# Editing a nanobody against a bacterial transporter

Target, a bacterial transporter or one domain of it: MLVSLVVQAQESPIQDNSFLIEEAYNQERGVVQHISVFSHLWKSEDWAYKFTQEWPFPGPARHQLSYDIEILKSGEFSGSGMGLGDLSLNYRYQLLGDGTTRVAFAPRLSLLLPTGRAKLGRGLGATAVQANLPLSVVLGERWVMHVNAGTTIAPRARNEFGDRASVTEYNLGHSFVWLAHSRFNVLLETVWEDTASVVGPDKTERSRALFLSPGIRWAHNFRSGLQIVPGLAMPVGVGSKAGERGLVIYLSFEHPYTR

Starting nanobody: QVQLVESGGGLVQAGDSLTLSCAASGRLPSVKALGWFRQHPGKEREFVASIYWSSDYAYYADSVKGRFTISRDDVKNMVYLQMNSLKPEDTAVYYCAAKEPIRFWNSYFSLFYWGQGTQVTVSS

Predicted structure:
């Protein structure tokens, strides 16, 4: 009965990453997800494209491996151009709950490899370790909240001129998701970042940014089990970043890979 | 929200010296570096010199090393370019620039702010 599958899909929320905020939901057993994100800041002329592929481990599905490949256009005083950013290798553990529970918590540990050219502003110039702590909470029938707290540590980060220093960065964020329809969500995200720049040998200077990002996403489900989720967001800077605006274009494909 | 105003350009003879000034205002704590670029007629802007706002580390294009010196005055929010031993090849519009690095969505972005430019002409 083809009609019964459509009715069941209307009761399940879209469970993808929010645009700026990581959701605490590992992929289900036997399902792989492919994610493309394009981002651009209006005044910067810079852009980034990131491809992520997420794989659950066989077995109880508490373990997830993923990787990020980034291509970006960036500029520094020493030059600008397009090229690879830092490769990310990720492990996420579903410590609490899952996509069917009211509360879920799935800490992530990542290794960032210095594949990007720091001289051209396309990477940290050093191996870095990153951790993020996503928490997801279902609020009643039509709302989901996601919270992130994380850190990135690069002991030998490099600036465009070759100076190195130890860098520790932090992030906090929140995503509030309105489940307007089973195939359509409205999102509001807030991201705060406390970052550091290398400004001389063994010298750093901190920078803080706050962005507020309204967005939408929608899903199309195929009988094969394929789900396609496009999305769009328009982040805006707040406080010290007032006047800055961005564009995020999101596209994910999620499908079974086992029989 | 960062504003940059250049001054001090003009016409000089080859071998002369000239000092350019850049007055910076607005949301300066978000700016990490200031610098000078120049644009020759019909060409793209090229890097000349830069200095970090919070340190004295300065960097120069090869074409100006040893002749130009960049400096700053934190109290007056000024950046200076001392240009010595000027050559006709140094003739250009000189722009003050500021760089605000932003890590946005785990990507590295830079915001650049530009002044209006000041003309430097070096005659033979």
């Amino acid at each position: 009965m083809l009609v019964s599958l459509v009715v069941q899909a209307q009761e399940s929320p879209i469970q993808d990453n929010s645009f700026l905020i990581e959701e605490a939901y590992n992929q289900e057993r036997g399902v792989v997800q492919h994610i493309s994100v394009f981002s651009h800041l209006w005044k910067s002329e810079d852009w980034a494209y990131k491809f992520t592929q997420e794989w659950p481990f066989p077995g109880p599905a508490r373990h997830q491996l993923s990787y990020d490949i980034e291509i970006l256009k960036s500029g520094e005083f020493s030059g600008s151009g397009m090229g690879l950013g830092d490769l990310s290798l990720n492990y996420r553990y579903q410590l609490l709950g899952d996509g069917t529970t009211r509360v879920a918590f799935a800490p992530r540990l990542s290794l960032l490899l210095p594949t990007g050219r720091a001289k051209l502003g396309r990477g940290l110039g050093a191996t870095a370790v990153q951790a993020n702590l996503p928490l997801s909470v279902v609020l009643g029938e039509r709302w989901v909240m996601h919270v992130n707290a994380g850190t990135t540590i690069a002991p030998r980060a490099r600036n465009e001129f070759g100076d190195r220093a130890s860098v520790t960065e932090y992030n906090l964020g929140h995503s509030f998701v309105w489940l307007a329809h089973s195939r359509f969500n409205v999102l509001l995200e807030t991201v705060w970042e406390d970052t550091a720049s290398v400004v001389g040998p063994d010298k750093t200077e901190r920078s803080r940014a706050l962005f507020l990002s309204p967005g939408i996403r929608w899903a199309h489900n195929f009988r094969s089990g394929l789900q396609i989720v496009p999305g769009l967001a328009m982040p805006v800077g707040v406080g010290s970043k007032a006047g800055e605006r961005g564009l995020v274009i999101y596209l994910s494909f999620e499908h079974p890979y086992t029989r | 929200q960062v504003q940059l105003v250049e001054s001090g350009g003009g016409l000089v003879q080859a071998g002369d010296s000239l000092t350019l000034s850049c007055a910076a205002s607005g949301r300066l704590p978000s700016v990490k570096a200031l610098g000078w670029f120049r644009q020759h007629p019909g060409k793209e802007r090229e890097f000349v010199a830069s200095i970090y706002w919070s340190s004295d580390y300065a960097y120069y294009a090869d074409s100006v090393k040893g002749r130009f010196t960049i400096s700053r005055d934190d109290v007056k929010n000024m950046v200076y370019l001392q240009m010595n031993s000027l050559k006709p090849e140094d003739t250009a519009v000189y722009y003050c620039a500021a760089k605000e690095p932003i890590r946005f969505w785990n990507s590295y972005f830079s915001l650049f702010y530009w002044g209006q430019g000041t003309q430097v002409t070096v005659s033979s």

The site spans target strands and their neighbouring loops. The starting binder sets CDR2 against the region around target Phe161 and Val199, while CDR3 reaches from target Phe77 across to Leu20, Leu41 and Phe211. Residues are numbered sequentially along each chain, without an antibody numbering scheme.

All structures and binding outcomes here are computational estimates, and none has been measured. Each design is made from, and compared with, the current lead, initially the starting nanobody.

## Design 1: positions 32, 52 and 101

With tyrosine in place of Lys32, arginine in place of Tyr52 and phenylalanine in place of Pro101, the nanobody is predicted to bind worse. Tyr52 hydrogen-bonds to target Asn159 and lies against Phe161 and Val199. Arginine keeps the Phe161 contact and pairs with target Glu160, but gives up the others. The new Tyr32 also meets target Glu160, while Phe101 hardly reaches the target. Losing the ring at 52 may be the cost. The edits are dropped.

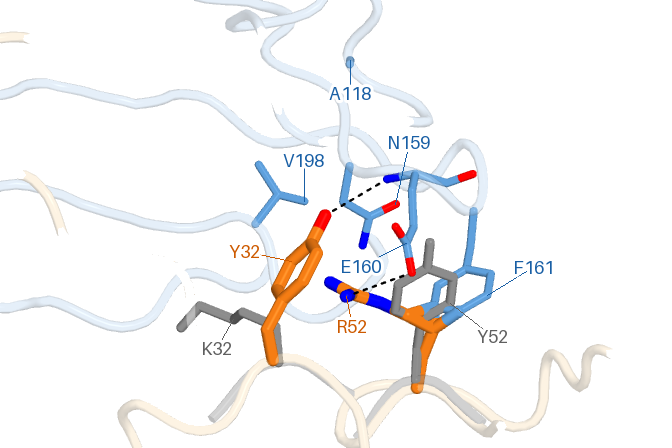
Arginine in place of Tyr52 and tyrosine in place of Lys32 near target Asn159, Glu160 and Phe161, with old side chains gray (overlaid on the new pose), new ones orange and target residues blue. Here and below, any dashes link polar atoms that lie close in one sampled model; some don't hold up in repeat predictions, and the text doesn't count them.

## Design 2: position 33

Isoleucine in place of Ala33 makes predicted binding stronger. In CDR1, alanine touches only target Phe77, whereas isoleucine also reaches Phe161. The larger branched side chain probably fills a hydrophobic gap between the rings. This design becomes the current lead.

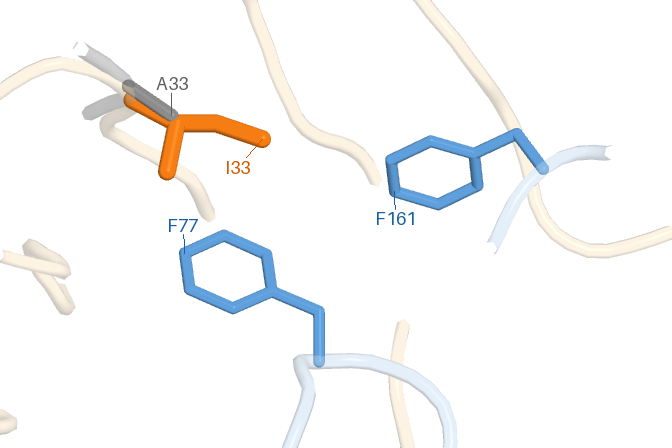
Isoleucine in place of Ala33, with target Phe77 and Phe161.

## Design 3: position 109

Tyrosine in place of Phe109 underperforms in silico. The added hydroxyl hydrogen-bonds to target Ser39, and the CDR3 ring stays against Leu41, Asp46 and Trp47. However, it leaves target His40, and binder Ser55 loses its packing with target Val199. The new bonding may not repay the lost packing, and the edit is set aside.

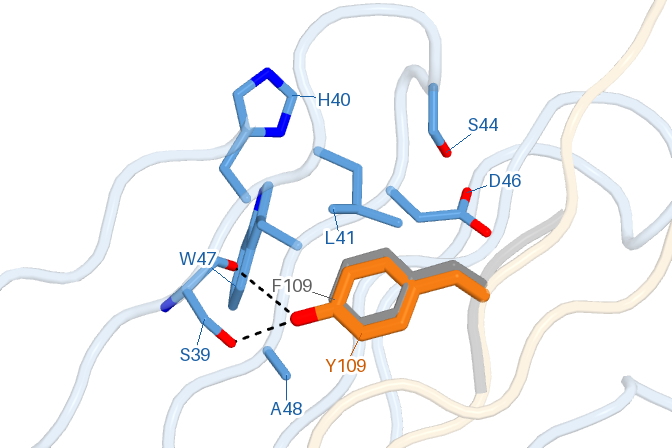
Tyrosine in place of Phe109, with target Ser39, His40, Leu41, Asp46 and Trp47.

## Design 4: positions 54, 104 and 108

Predicted binding is weaker with tyrosine in place of Ser54, tyrosine in place of Phe104 and phenylalanine in place of Tyr108. Position 54 loses its hydrogen bond to target Glu205. Tyr104 gains one to target Glu244 but leaves the hydrophobic Leu20, Pro235 and Val248. Phe108 keeps the old contacts and adds target Leu72, so the other edits look likelier to be responsible. None is kept.

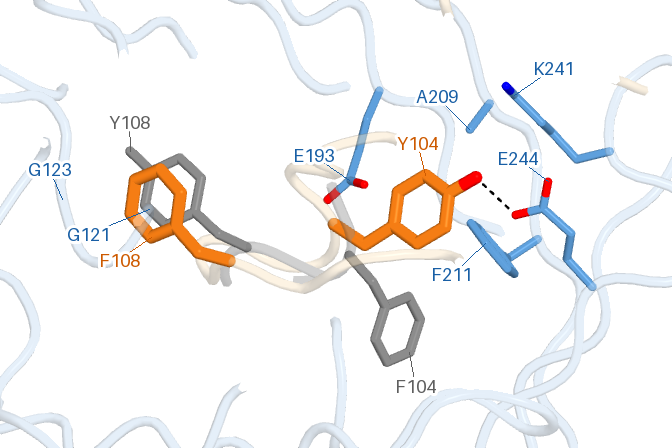
Tyrosine in place of Phe104 and phenylalanine in place of Tyr108, with target Gly123, Phe211 and Glu244.

## Design 5: positions 52, 99 and 108

This design has leucine in place of Tyr52, tyrosine in place of Lys99 and leucine in place of Tyr108, and is predicted to bind far worse. Uncharged Tyr99 cannot replace lysine's salt bridges to target Glu76 and Glu160, though it hydrogen-bonds to the latter. The leucines cover less surface than the rings did: Leu52 retains only target Phe161, and Leu108 only target Gly123. Any of these losses could matter. The current lead stands.

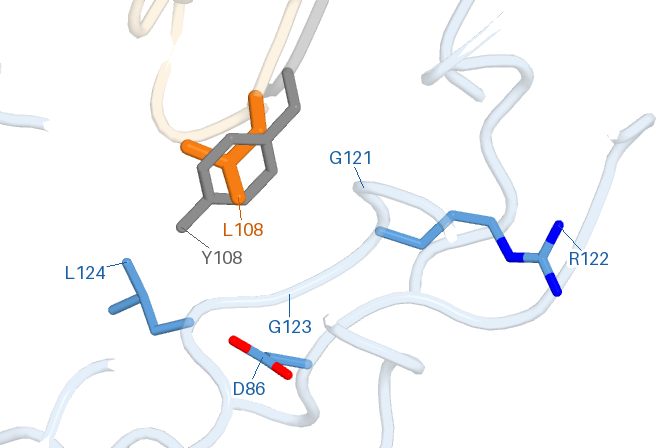
Leucine in place of Tyr108, with target Arg122, Gly123 and Leu124.

## Design 6: positions 32, 106 and 109

Combining leucine in place of Lys32, glycine in place of Asn106 and tyrosine in place of Phe109 outperforms the current lead in silico. Leucine forfeits a salt bridge to target Glu205, which now hydrogen-bonds to binder Ser30. Asn106 only grazed the target, but glycine's backbone bonds to target Glu193, perhaps because the loop can bend more freely. Tyr109 again bonds to target Ser39, this time keeping His40. Since it underperformed alone, the gain probably depends on its companions. All three edits carry forward.

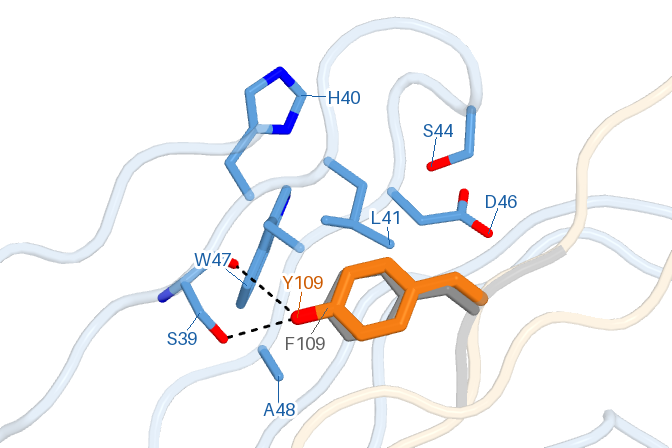
Tyrosine in place of Phe109, with target Ser39, His40, Leu41 and Trp47.

## Design 7: position 107

Tyrosine in place of Ser107 leaves predicted binding about the same. It preserves serine's hydrogen bond to target Glu70 and adds packing against Ala48 and Leu72. Meanwhile, binder Glu100 loses its salt bridge to target Lys241, possibly offsetting the gain. Serine stays.

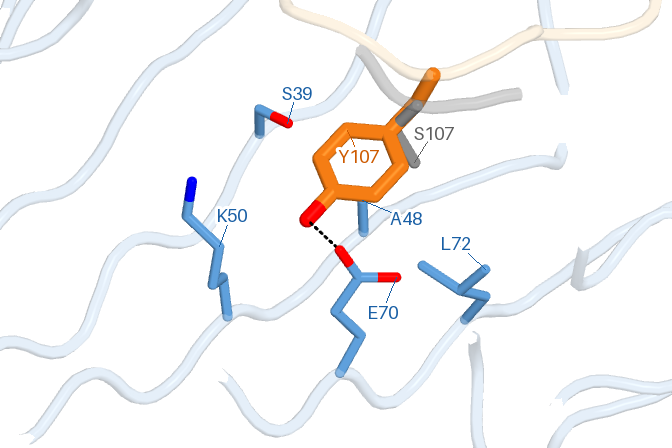
Tyrosine in place of Ser107, with target Ala48, Glu70 and Leu72.

## Design 8: positions 30, 52, 108 and 109

With phenylalanine in place of Ser30, threonine in place of Tyr52, lysine in place of Tyr108 and phenylalanine in place of Tyr109, predicted binding weakens. Positions 30 and 109 lose their hydrogen bonds to target Glu205 and Ser39, respectively. Short Thr52 scarcely reaches target Val199, and flexible Lys108 only brushes the target loop at Gly121 and Gly123 where the ring had rested. The blame cannot be divided, and the edits are discarded.

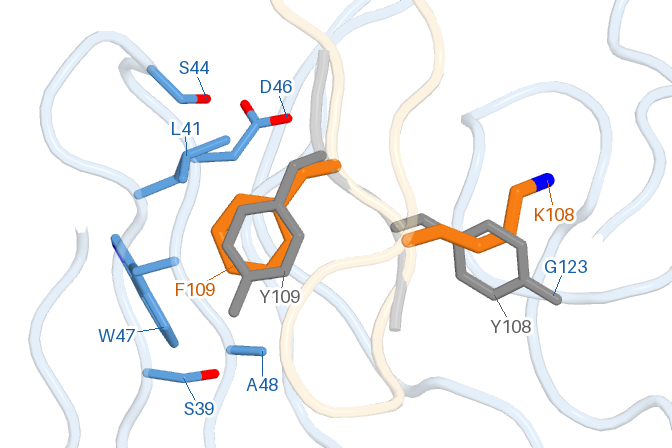
Phenylalanine in place of Tyr109 and lysine in place of Tyr108, with target Ser39, Trp47 and Gly123.

## Design 9: positions 30, 55, 57 and 59

Tyrosine in place of Ser30, arginine in place of Ser55, methionine in place of Tyr57 and leucine in place of Tyr59 make predicted binding far weaker. Tyr30 stays in touch with target Glu205, but CDR2 changes considerably. Arg55 trades a hydrogen bond to the target Val199 backbone for a salt bridge with Asp163. Met57 leaves target Gly200, Pro201 and Lys203 for Phe161, and Leu59 loses tyrosine's hold on target Phe161 and Asp163. The new charge pair apparently cannot replace that close fit. The current lead is unchanged.

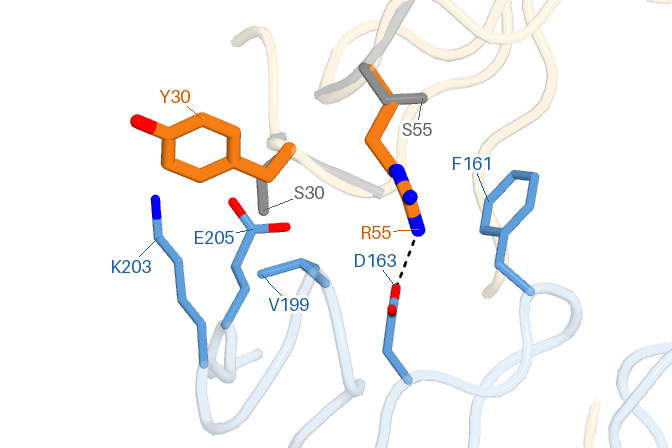
Tyrosine in place of Ser30 and arginine in place of Ser55, with target Asp163, Val199 and Glu205 and the old binder overlaid on the new pose.

## Design 10: positions 30, 35, 103 and 109

The nanobody is predicted to bind about equally well with aspartate in place of Ser30, asparagine in place of Gly35, tyrosine in place of Arg103 and leucine in place of Tyr109. Asp30 loses the bond to target Glu205, and Leu109 keeps only target Asp46 and Trp47. Tyr103 exchanges a salt bridge with target Glu169 for packing against Glu193. Asn35 meets target Phe77 as binder Ile33 and Phe47 let go of it. The contacts do not explain why these losses cost so little. Nothing carries forward.

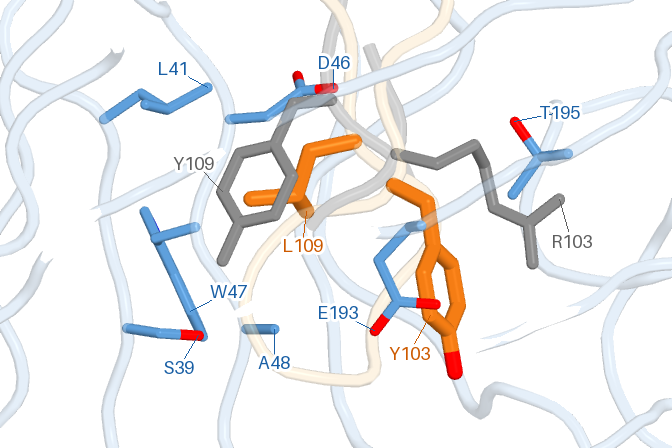
Leucine in place of Tyr109 and tyrosine in place of Arg103, with target Asp46, Trp47, Glu193 and Thr195.

## Design 11: position 105

Serine in place of Trp105 makes little difference in silico. The contacts with target Leu20, Val37 and Lys50 vanish, while the backbone hydrogen bond to target Glu193 survives. The large ring therefore seems to contribute less than its size suggests. The current lead keeps tryptophan.

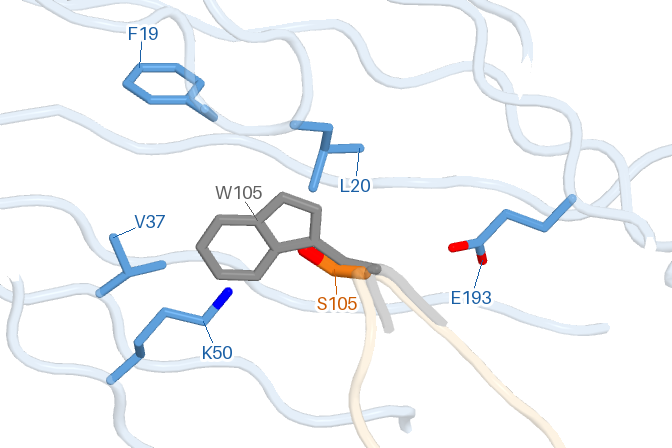
Serine in place of Trp105, with target Leu20, Val37, Lys50 and Glu193.

## Design 12: positions 54, 57 and 105

Predicted binding holds level with alanine in place of Ser54, arginine in place of Tyr57 and phenylalanine in place of Trp105. Alanine touches target Glu205 as serine did. Arg57 retains target Gly200 and Pro201, unlike the earlier methionine, and pairs with Asp163. Phe105 rests against target Phe19 and Leu20 but loses the hydrogen bonds to Leu20 and Glu193. These exchanges may cancel, and they are not adopted.

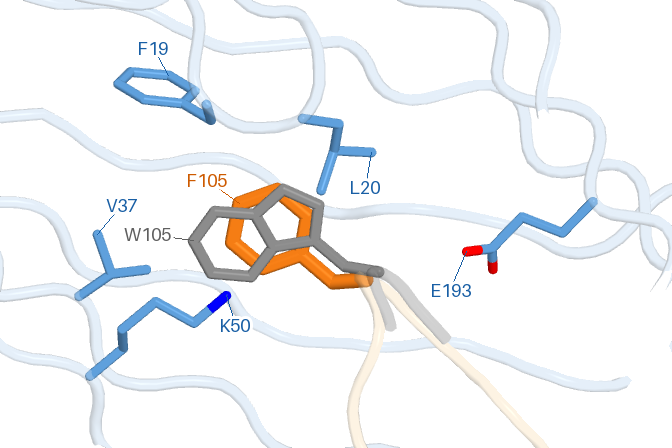
Phenylalanine in place of Trp105, with target Phe19, Leu20 and Glu193.

## Design 13: positions 99, 101, 105 and 111

With arginine in place of Lys99, glutamine in place of Pro101, lysine in place of Trp105 and threonine in place of Leu111, the design is predicted to bind better. Arginine keeps the salt bridges to target Glu76 and Glu160 and packs more closely against Glu76. Threonine stays beside target Lys43 and adds a hydrogen bond to the Ser44 backbone. Lys105 retains contact with target Leu20 and the backbone bond to Glu193, while Gln101 remains peripheral. Positions 99 and 111 are plausible contributors, though neither is tested alone. This becomes the current lead.

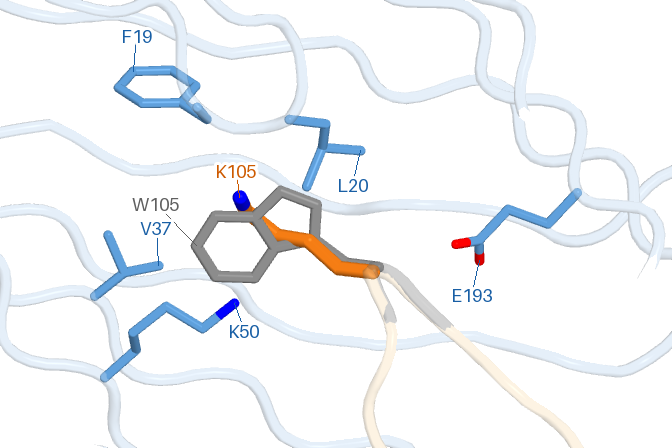
Lysine in place of Trp105, with target Leu20, Lys50 and Glu193.

## Design 14: positions 30, 34 and 102

Asparagine in place of Ser30, methionine in place of Leu34 and valine in place of Ile102 leave predicted binding essentially unchanged. Asn30 gains a hydrogen bond to the target Ser240 backbone, and Met34, like leucine, only grazes target Phe77. Val102 adds target Leu41 and Phe211 to its contacts with Lys241 and Glu244. These additions bring no evident benefit, and the current lead stays.

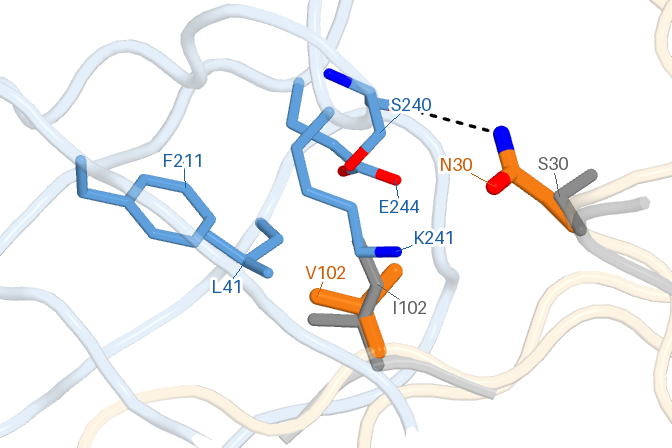
Valine in place of Ile102 and asparagine in place of Ser30, with target Leu41, Phe211, Ser240 and Lys241.

## What this target wants from a binder

Design 13 is the best overall, combining its edits with those of designs 2 and 6. It is predicted to bind far better than the starting nanobody, with a confidently modelled interface.

Final nanobody: QVQLVESGGGLVQAGDSLTLSCAASGRLPSVLILGWFRQHPGKEREFVASIYWSSDYAYYADSVKGRFTISRDDVKNMVYLQMNSLKPEDTAVYYCAAREQIRFKGSYYSTFYWGQGTQVTVSS

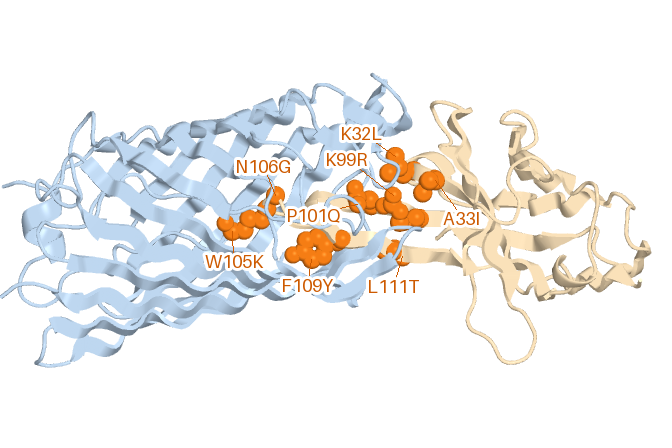
The final complex, with the target pale blue, the binder pale orange and side chains that differ from the start as orange spheres.

The predictions favor hydrophobic cover for target Phe77 and Phe161. Isoleucine at binder position 33 bridges them and is the only edit that helps on its own. They also favor a positive side chain at 99, facing target Glu76 and Glu160, and phenylalanine at 104, among target Leu20, Leu41 and Phe211. Glycine at 106 and threonine at 111 supply hydrogen bonds involving backbone, though both arrive in groups of edits.

Binder tyrosines at 52, 59 and 108 and serine at 55 appear worth preserving, since every design replacing them underperforms in silico, always alongside other edits. Positions 105 and 107 tolerate both small and large side chains, and the preference at 109 depends on context. Above all, the predictions argue against giving up close ring packing or the charge at 99 to gain an isolated polar contact.